Substitutions in an antibody Fv against a Sediminispirochaeta response regulator receiver protein

The target was a response regulator receiver protein from Sediminispirochaeta, possibly a single domain of it: MQTFILVEPNELFRLGLTLLFRSVGCEVFPVSSGGAAVALMYSREFYDGILMNSNLRTGVNAADAVSMIRSFSQVPILLFDATFHVRPYDSFCCESMPF

The starting antibody Fv, numbered sequentially along each chain, was: VH: QVQLQQSGAELVKPGASVKLSCKASGYTFTRRYIYWVKQRPGQGLEWIGEIYPDNGGTNFNEKFKSKATLTVDKSSSTAYMQLSSLTSEDSAVYYCTRGTYFSYWGQGTLVTVSA VL: DIQMTQSPASLSVSVGETVTITCRASENLGDAVAWYQQKQGKSPQLLVYAADNLYDGVPSRFSGSGSGTQYSLKINSLQSEDFGSYYCQHDDRFTTTFGGGTKLEIK

Structure prediction before any mutation:
């Protein structure tokens, strides 16, 4: 079972993406902000990847969140936008994702 | 779907040891920490420690480092906690829970230490 | 060592009231704060994680907020099933700490 953090500010998109990834057998930990993603990554837990909206409208922006995470982790990060254009951030994305 | 099934209640004497079990199902056992939490009657929650089943690595609350020993059996997807040199202070409900942010808890195992 | 102080220790309220429970820490928690509900004789259940993210299936009358050293759990329009004990929790790279708990009783 693959395990992902999902960073999506929009509540409906966050719920929809969460349900979609869970339906294909992924465990998803959804958060609404870059700061929350960093908080989860500070835990001792392991994640297979992070799915992050490239446009985080409040708090820590996506670039800064990635920079903070990269200071202590090499976890794969996949950036996407509101139209679901997917762009790897220096790594290849998970093969089991439905998009 | 994710389930943590704990072993039954224990009645033990002071100075003895007890080994509690936590059987996991519904996820890849080796990929998440199993945490252990103590709750004395009428009291709050207290973190004991955790184990990563893949490599057996552990972290402990310093208070429990000499009290608790954590192990796993990967073939049965079961985590164990052994409590040694039991005293009345060890009478409590013991929970296993899975990270991240403890979204899945076992039902708890009551340990009663009585002369 | 992070010390966490949860307040109040107990609270007697009526159905329909709004309740706020607060957790203070000796140092910045970086929003790595969760909230749990424990009903009598049951295991704790996750309500909120990462300060303000509502866990799946938790009613929207629950909300988390806060930053830095102070975090709160709010319950709007309390229901009869909401009585029980509530705990805040902090988890970092090294330790896990629970608050002392708040017992929420029917008035």
């Amino acid at each position: 079972m693959q395990t992902f953090i999902l960073v999506e500010p929009n509540e409906l998109f966050r719920l929809g993406l969460t349900l979609l990834f869970r339906s294909v057998g992924c465990e998803v930990f959804p958060v609404s902000s870059g700061g929350a993603a960093v908080a989860l990554m500070y835990s001792r837990e392991f994640y297979d990847g992070i799915l992050m909206n490239s446009n985080l409208r409040t708090g820590v922006n996506a670039a800064d969140a990635v920079s903070m995470i990269r200071s202590f982790s090499q976890v794969p990060i996949l950036l996407f936008d509101a139209t679901f254009h997917v762009r790897p951030y220096d790594s290849f994305c998970c093969e089991s994702m439905p998009f | 779907q994710v389930q943590l099934q704990q072993s039954g209640a224990e009645l033990v004497k002071p100075g003895a040891s007890v080994k509690l079990s936590c059987k996991a199902s519904g996820y890849t056992f080796t990929r998440r920490y199993i945490y252990w939490v103590k709750q004395r009657p009428g009291q709050g929650l207290e973190w004991i420690g955790e184990i990563y089943p893949d490599n057996g690595g552990t972290n402990f609350n310093e208070k429990f480092k000499s009290k608790a020993t954590l192990t796993v059996d990967k073939s049965s997807s079961t985590a164990y906690m052994q409590l040694s040199s039991l005293t009345s202070e060890d009478s409590a409900v013991y929970y296993c829970t899975r990270g991240t942010y403890f979204s899945y808890w076992g039902q708890g195992t009551l340990v009663t230490v009585s002369a | 060592d992070i010390q966490m102080t949860q307040s109040p220790a107990s609270l007697s309220v009526s159905v329909g009231e709004t309740v706020t429970i607060t957790c203070r820490a000796s140092e910045n928690l970086g929003d790595a704060v969760a909230w749990y509900q424990q009903k009598q004789g049951k295991s704790p259940q996750l309500l909120v994680y990462a300060a303000d993210n509502l866990y799946d299936g938790v009613p929207s009358r629950f909300s988390g907020s806060g930053s830095g050293t102070q975090y709160s759990l709010k319950i709007n329009s309390l229901q009869s099933e909401d009585f029980g004990s509530y705990y805040c929790q902090h988890d970092d790279r090294f330790t896990t700490t629970f608050g002392g708990g708040t017992k929420l009783e029917i008035k």

The site centered on a target loop running from R44 to D48, flanked by a strand bearing E27 and F29 and a helix bearing A36 and L40. The heavy chain mainly met the loop and strand, while the light chain reached from target R44 across the helix to target R22. All structures and binding effects here were computed, not measured. Each round modified the parent, meaning the best design so far.

Round 1 tried light-chain D91L/D92E. D91 had formed a salt bridge with target R44, and the D92 backbone had hydrogen-bonded to the same arginine. The outcome was a large predicted loss of binding. The variant could not be placed reliably on the target, so its contacts were unknown, but leucine may have deprived that arginine of a countercharge.

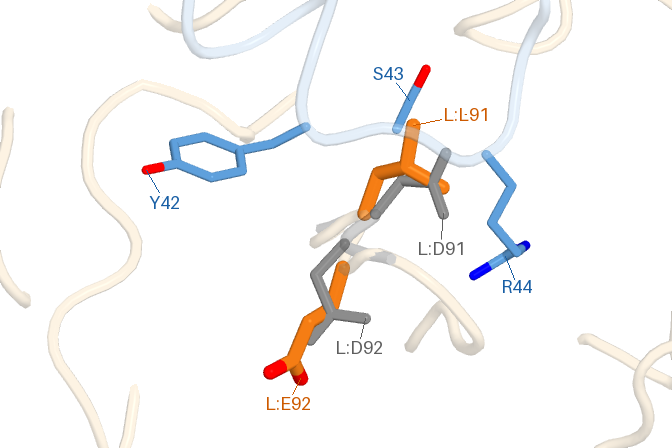
Light-chain D91L/D92E overlaid on the parent's pose near target Y42, S43 and R44, with old side chains gray, new ones orange and target residues blue. These views use one predicted model apiece and draw its polar contacts as dashes; the text goes by what most predictions agree on, which may be fewer bonds.

Round 2 paired heavy-chain R98W with light-chain N53M. R98 had made a salt bridge to target E27, while N53 had touched target V31 and hydrogen-bonded to the target S32 backbone. In short, binding was predicted to stay about the same, and the parent was kept. Tryptophan only grazed target E27, and methionine lay against target R14 and V31. New packing may have offset the lost polar contacts.

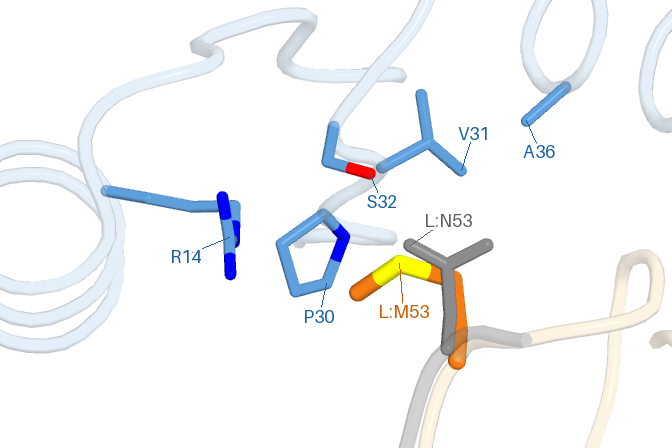
Light-chain N53M near target R14, V31 and S32.

Round 3 combined heavy-chain T100P with light-chain D92H. T100 had rested on target F29 and Y47, hydrogen-bonding to the latter, and D92 had its backbone bond to target R44. The modelled hold on the target became tighter, making this the new parent. Proline contacted target F29, E45 and Y47, and histidine met target Y42. A compact, rigid ring plausibly suited the aromatic patch, though either substitution could have supplied the gain.

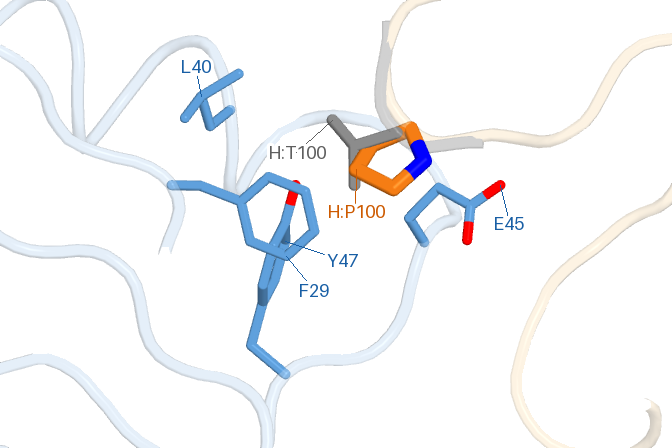
Heavy-chain T100P near target F29, L40, E45 and Y47.

Round 4 tried heavy-chain Y33N/Y52F with light-chain D91S. Y33 had covered target R44, E45 and F46, Y52 had touched target F46, and D91 had paired with target R44. Predicted affinity worsened. Asparagine kept only target E45, adding a backbone hydrogen bond, while phenylalanine scarcely reached target F46 and serine made no lasting contact. Heavy-chain R32 gained a salt bridge to target E27, apparently too little to offset thinner coverage of the loop.

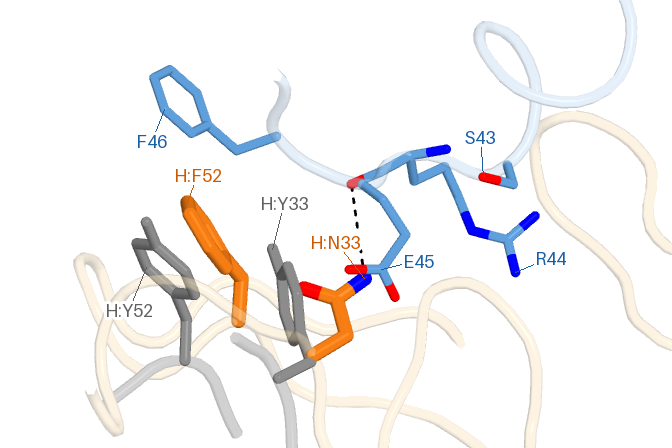
Heavy-chain Y33N/Y52F near target R44, E45 and F46.

Round 5 introduced light-chain A51L/F94Y. A51 had made no stable contact, and F94 had only brushed target R44. The antibody ended up with better predicted binding, and both substitutions were carried forward. Neither new side chain added a contact. However, light-chain D31 now touched target G35 and hydrogen-bonded to the target A36 backbone, and heavy-chain R32 bridged to target E27. The benefit may have been indirect, through a shift in the binding loops.

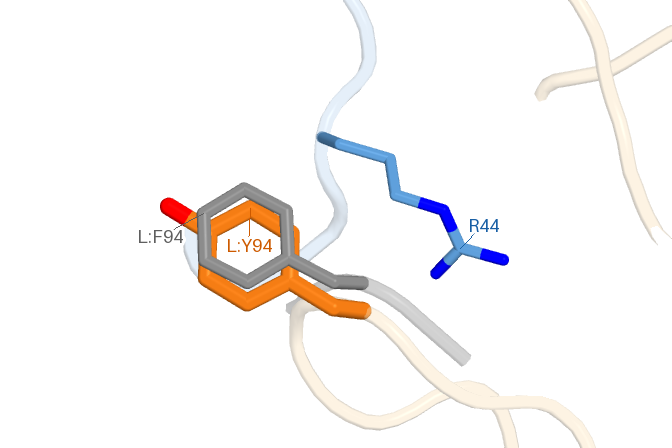
Light-chain F94Y beside target R44.

Round 6 tested heavy-chain N55T/Y101F. N55 had lacked a regular partner, and Y101 had leaned on target L40. The prediction placed the variant below the parent. Threonine remained unengaged, while phenylalanine touched target F29 and L40. Heavy-chain R32 gained contact with target T3, but heavy-chain R31 lost target F46 and light-chain A50 lost target A36. Those losses may have mattered, though neither substitution could be blamed alone.

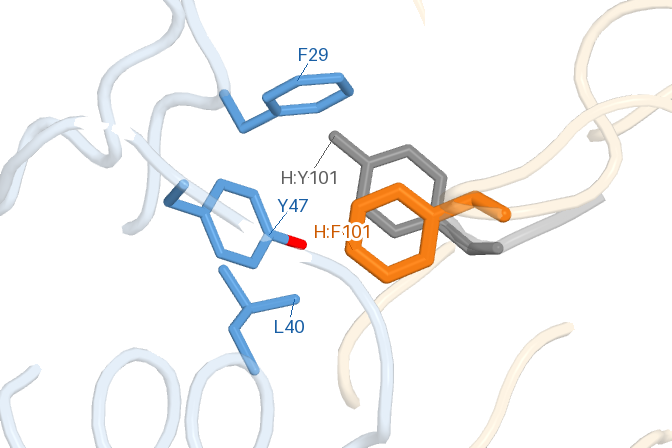
Heavy-chain Y101F near target F29, L40 and Y47.

Round 7 tried light-chain D31L/D91S. D31 had sat against target G35 and A36, bonding to the latter's backbone, and D91 had bridged to target R44. The result was a large loss of computed binding. Leucine kept the packing without the hydrogen bond, and serine hardly reached the arginine. Aspartate can both accept a backbone hydrogen bond and balance a positive charge, so either missing carboxylate could have been costly.

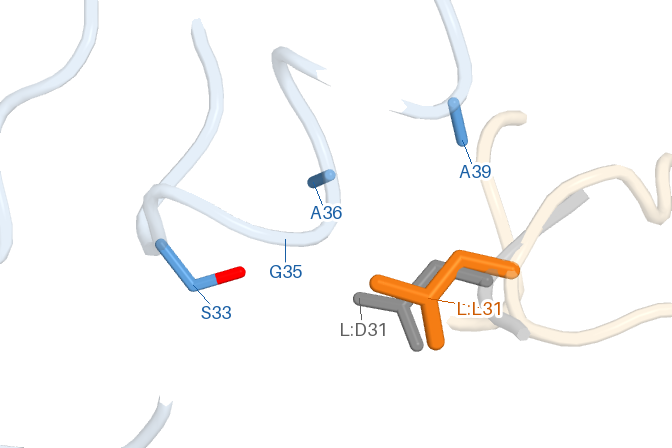
Light-chain D31L near target S33, G35, A36 and A39.

Round 8 joined heavy-chain R98Y/G99I to light-chain R93Y. R98 had paired with target E27, G99 had skimmed target E45, and the R93 backbone had bonded to target R44. Put briefly, much worse binding was expected. No dependable bound arrangement emerged. Because heavy-chain R98 had been replaced without net harm in round 2, crowding at the glycine or the light-chain substitution seemed likelier causes.

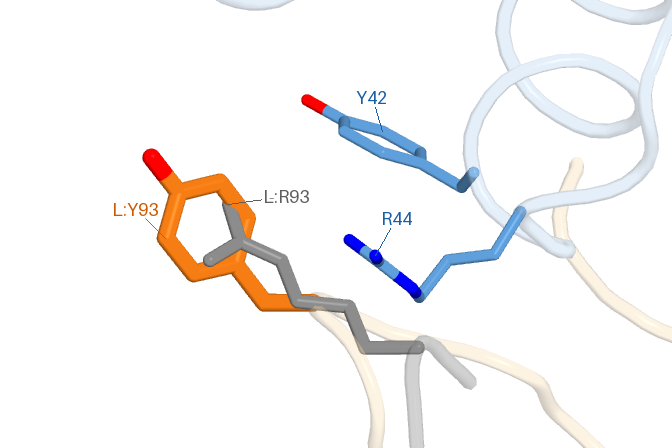
Light-chain R93Y near target Y42 and R44.

Round 9 combined heavy-chain G99S with light-chain D31L/D52G. G99 and D52 had only grazed target E45 and S32, respectively, while D31 had held target G35 and A36. The predicted grip became far looser. Again the complex was too uncertain to read. Losing glycine's backbone freedom or the hydrogen bond from light-chain D31 would fit the preceding rounds.

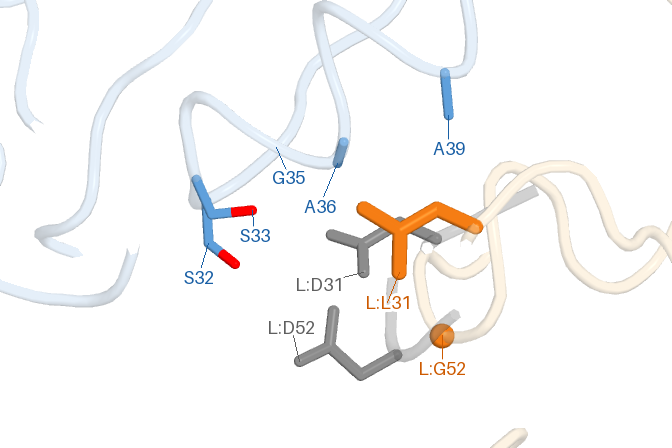
Light-chain D31L/D52G near target S32, G35 and A36.

Round 10 tried heavy-chain D54N/P100T with light-chain H92D. D54 had made no persistent contact, P100 had rested on target F29, E45 and Y47, and H92, in this parent, had just brushed target R44. Computed affinity fell. Asparagine stayed unengaged. Threonine hydrogen-bonded to target S43 and kept target E45 but left both aromatic rings, while aspartate touched target Y42 and regained the backbone bond to target R44. Light-chain D31 also lost its packing against target A36. Since this reversed round 3, it supported the value of that pair without separating its members.

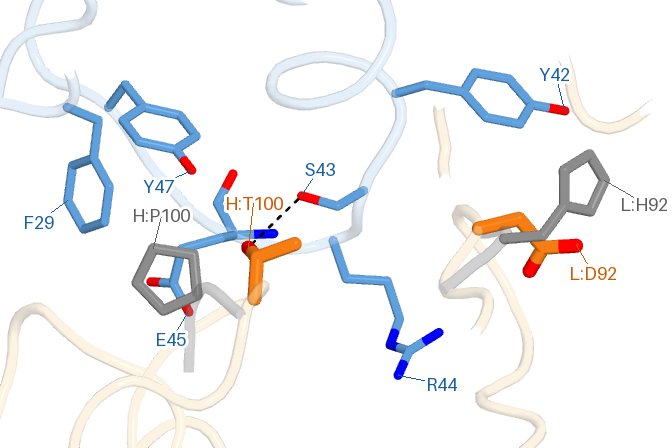
Heavy-chain P100T and light-chain H92D near target F29, Y42, S43, R44, E45 and Y47.

Round 11 combined heavy-chain Y101F with light-chain Y55F/T96S. Y101 had touched target L40, Y55 had no consistent partner, and T96 had hydrogen-bonded to target R44. This variant was predicted to bind better and became the parent. Heavy-chain F101 lay against target A39 and L40, a nonpolar surface suited to phenylalanine, while neither new light-chain residue held a contact. In the heavy chain, R32 traded its bridge to target E27 for packing against target E45 and Y47, Y33 left target R44 and gained a backbone bond to target E45, and Y35 lost its bond to that glutamate. Given round 6, the effect of Y101F probably depended on its companions, or they supplied the gain.

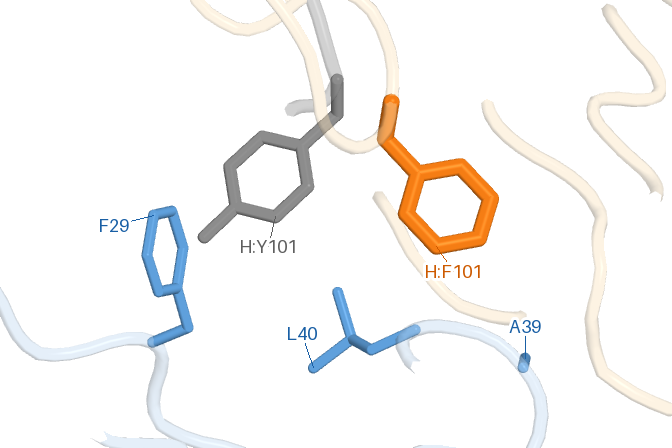
Heavy-chain Y101F near target F29, A39 and L40.

Round 12 tested heavy-chain R31S/P100F/F101Y. R31 had bonded to the target M1 backbone, touched target F46 and bridged to target D48. P100 had met target F29 and L40, and F101 target A39 and L40. The calculation ranked the variant below the parent. Serine held none of arginine's contacts, phenylalanine kept proline's partners, and tyrosine lost target A39. The contact shifts of heavy-chain R32, Y33 and Y35 also reversed. Removing the long, charged arginine was a plausible contributor.

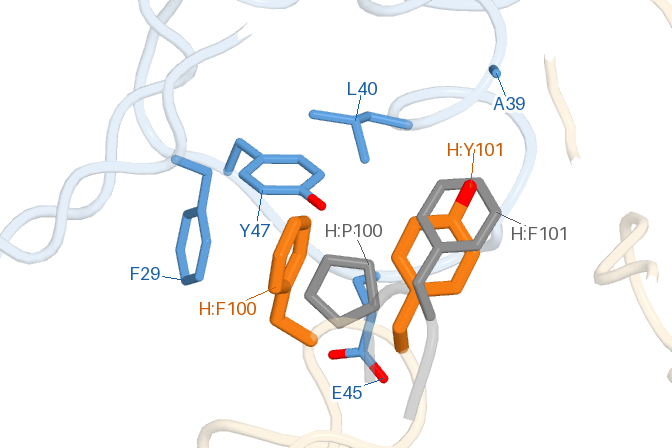
Heavy-chain P100F/F101Y near target F29, A39 and L40.

Round 13 tried light-chain D31G/D56N. D31 had engaged target G35 and A36, and D56 had formed a salt bridge with target R22. The outcome was a steep drop in predicted binding. Glycine merely skimmed target A39, neutral asparagine barely reached target R22, and contacts around target E45 rearranged. The light chain had probably lost two polar anchors at once.

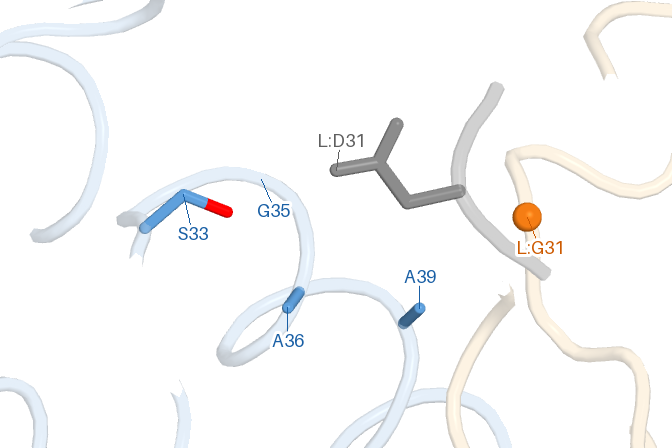
Light-chain D31G near target G35, A36 and A39.

Round 14 paired heavy-chain Y33R with light-chain D56N. Y33 had packed against target E45 and bonded to it through the backbone, and D56 had paired with target R22. In short, the prediction was much weaker binding. The new arginine touched target R44 and E45 and bonded to the former's backbone, but brought two positive charges together. The bridge to target R22 vanished again, and heavy-chain Y52 lost target E45 and F46. Repulsion and lost contacts may both have contributed.

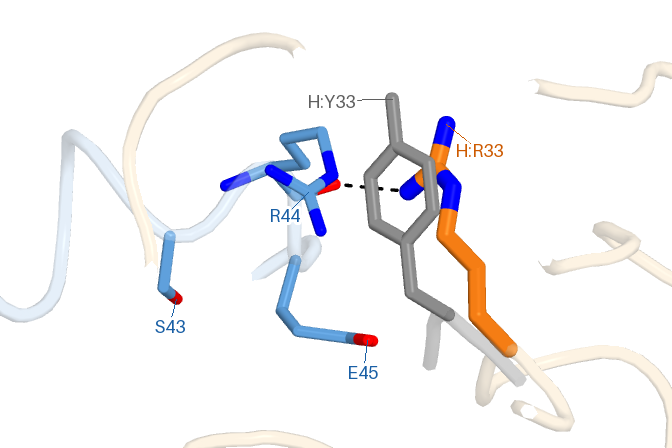
Heavy-chain Y33R near target S43, R44 and E45.

Round 15 combined heavy-chain P100I with light-chain D31N/Y49L. P100 had touched target F29 and L40, while D31 and Y49 had hydrogen-bonded to the target backbone at A36 and P30, respectively. The modelled hold became much looser. Isoleucine contacted target F29, E45 and Y47, asparagine kept only its packing against target G35 and A36, and leucine grazed target L40. Losing both bonds to the backbone was a likely cost, as was the release of target E45 and F46 by heavy-chain Y52.

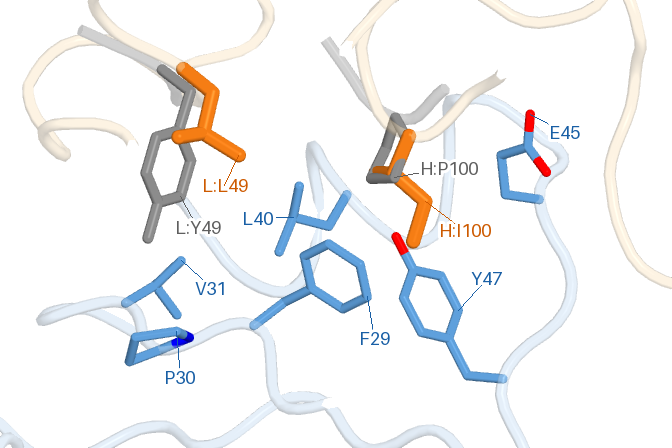
Heavy-chain P100I and light-chain Y49L near target F29, P30, L40, E45 and Y47.

The best design came from round 11 and was predicted to bind far better than the start, with a confidently modelled interface. It carried heavy-chain T100P/Y101F and light-chain A51L/Y55F/D92H/F94Y/T96S: VH: QVQLQQSGAELVKPGASVKLSCKASGYTFTRRYIYWVKQRPGQGLEWIGEIYPDNGGTNFNEKFKSKATLTVDKSSSTAYMQLSSLTSEDSAVYYCTRGPFFSYWGQGTLVTVSA VL: DIQMTQSPASLSVSVGETVTITCRASENLGDAVAWYQQKQGKSPQLLVYALDNLFDGVPSRFSGSGSGTQYSLKINSLQSEDFGSYYCQHDHRYTSTFGGGTKLEIK

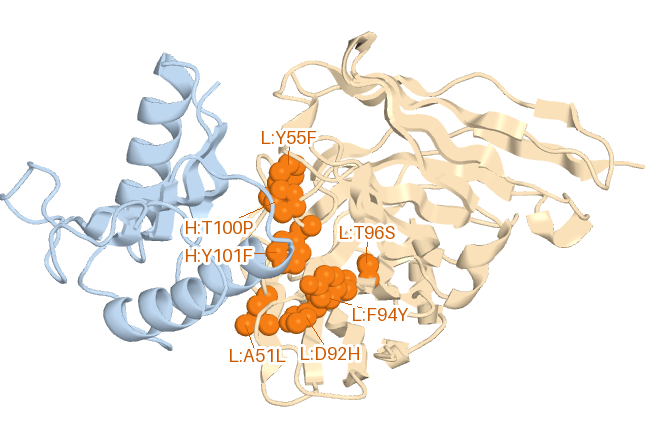
The final complex, with the target pale blue, the antibody pale orange and side chains differing from the start as orange spheres.

Overall, the predictions favored nonpolar packing surrounded by polar anchors, although no substitution was tested alone. Heavy-chain P100 and F101 supplied a compact ring and an aromatic ring for target F29, A39 and L40, and light-chain H92 rested on target Y42. Heavy-chain arginines 31, 32 and 98 matched target D48, E45 and E27, with R98 apparently replaceable in one setting. Heavy-chain tyrosines 33 and 52 covered the target loop. In the light chain, the favored residues were aspartate at 31 for the target A36 backbone, tyrosine at 49 for the target P30 backbone, and aspartate at 56 for target R22.

The predictions disfavored every variant that removed light-chain D31, D56 or D91, even though the D91 bridge to target R44 was not among the final contacts. They also argued against enlarging heavy-chain G99, placing a positive charge at heavy-chain 33, and trading hydrogen bonds to the target backbone at A36 or P30 for packing alone.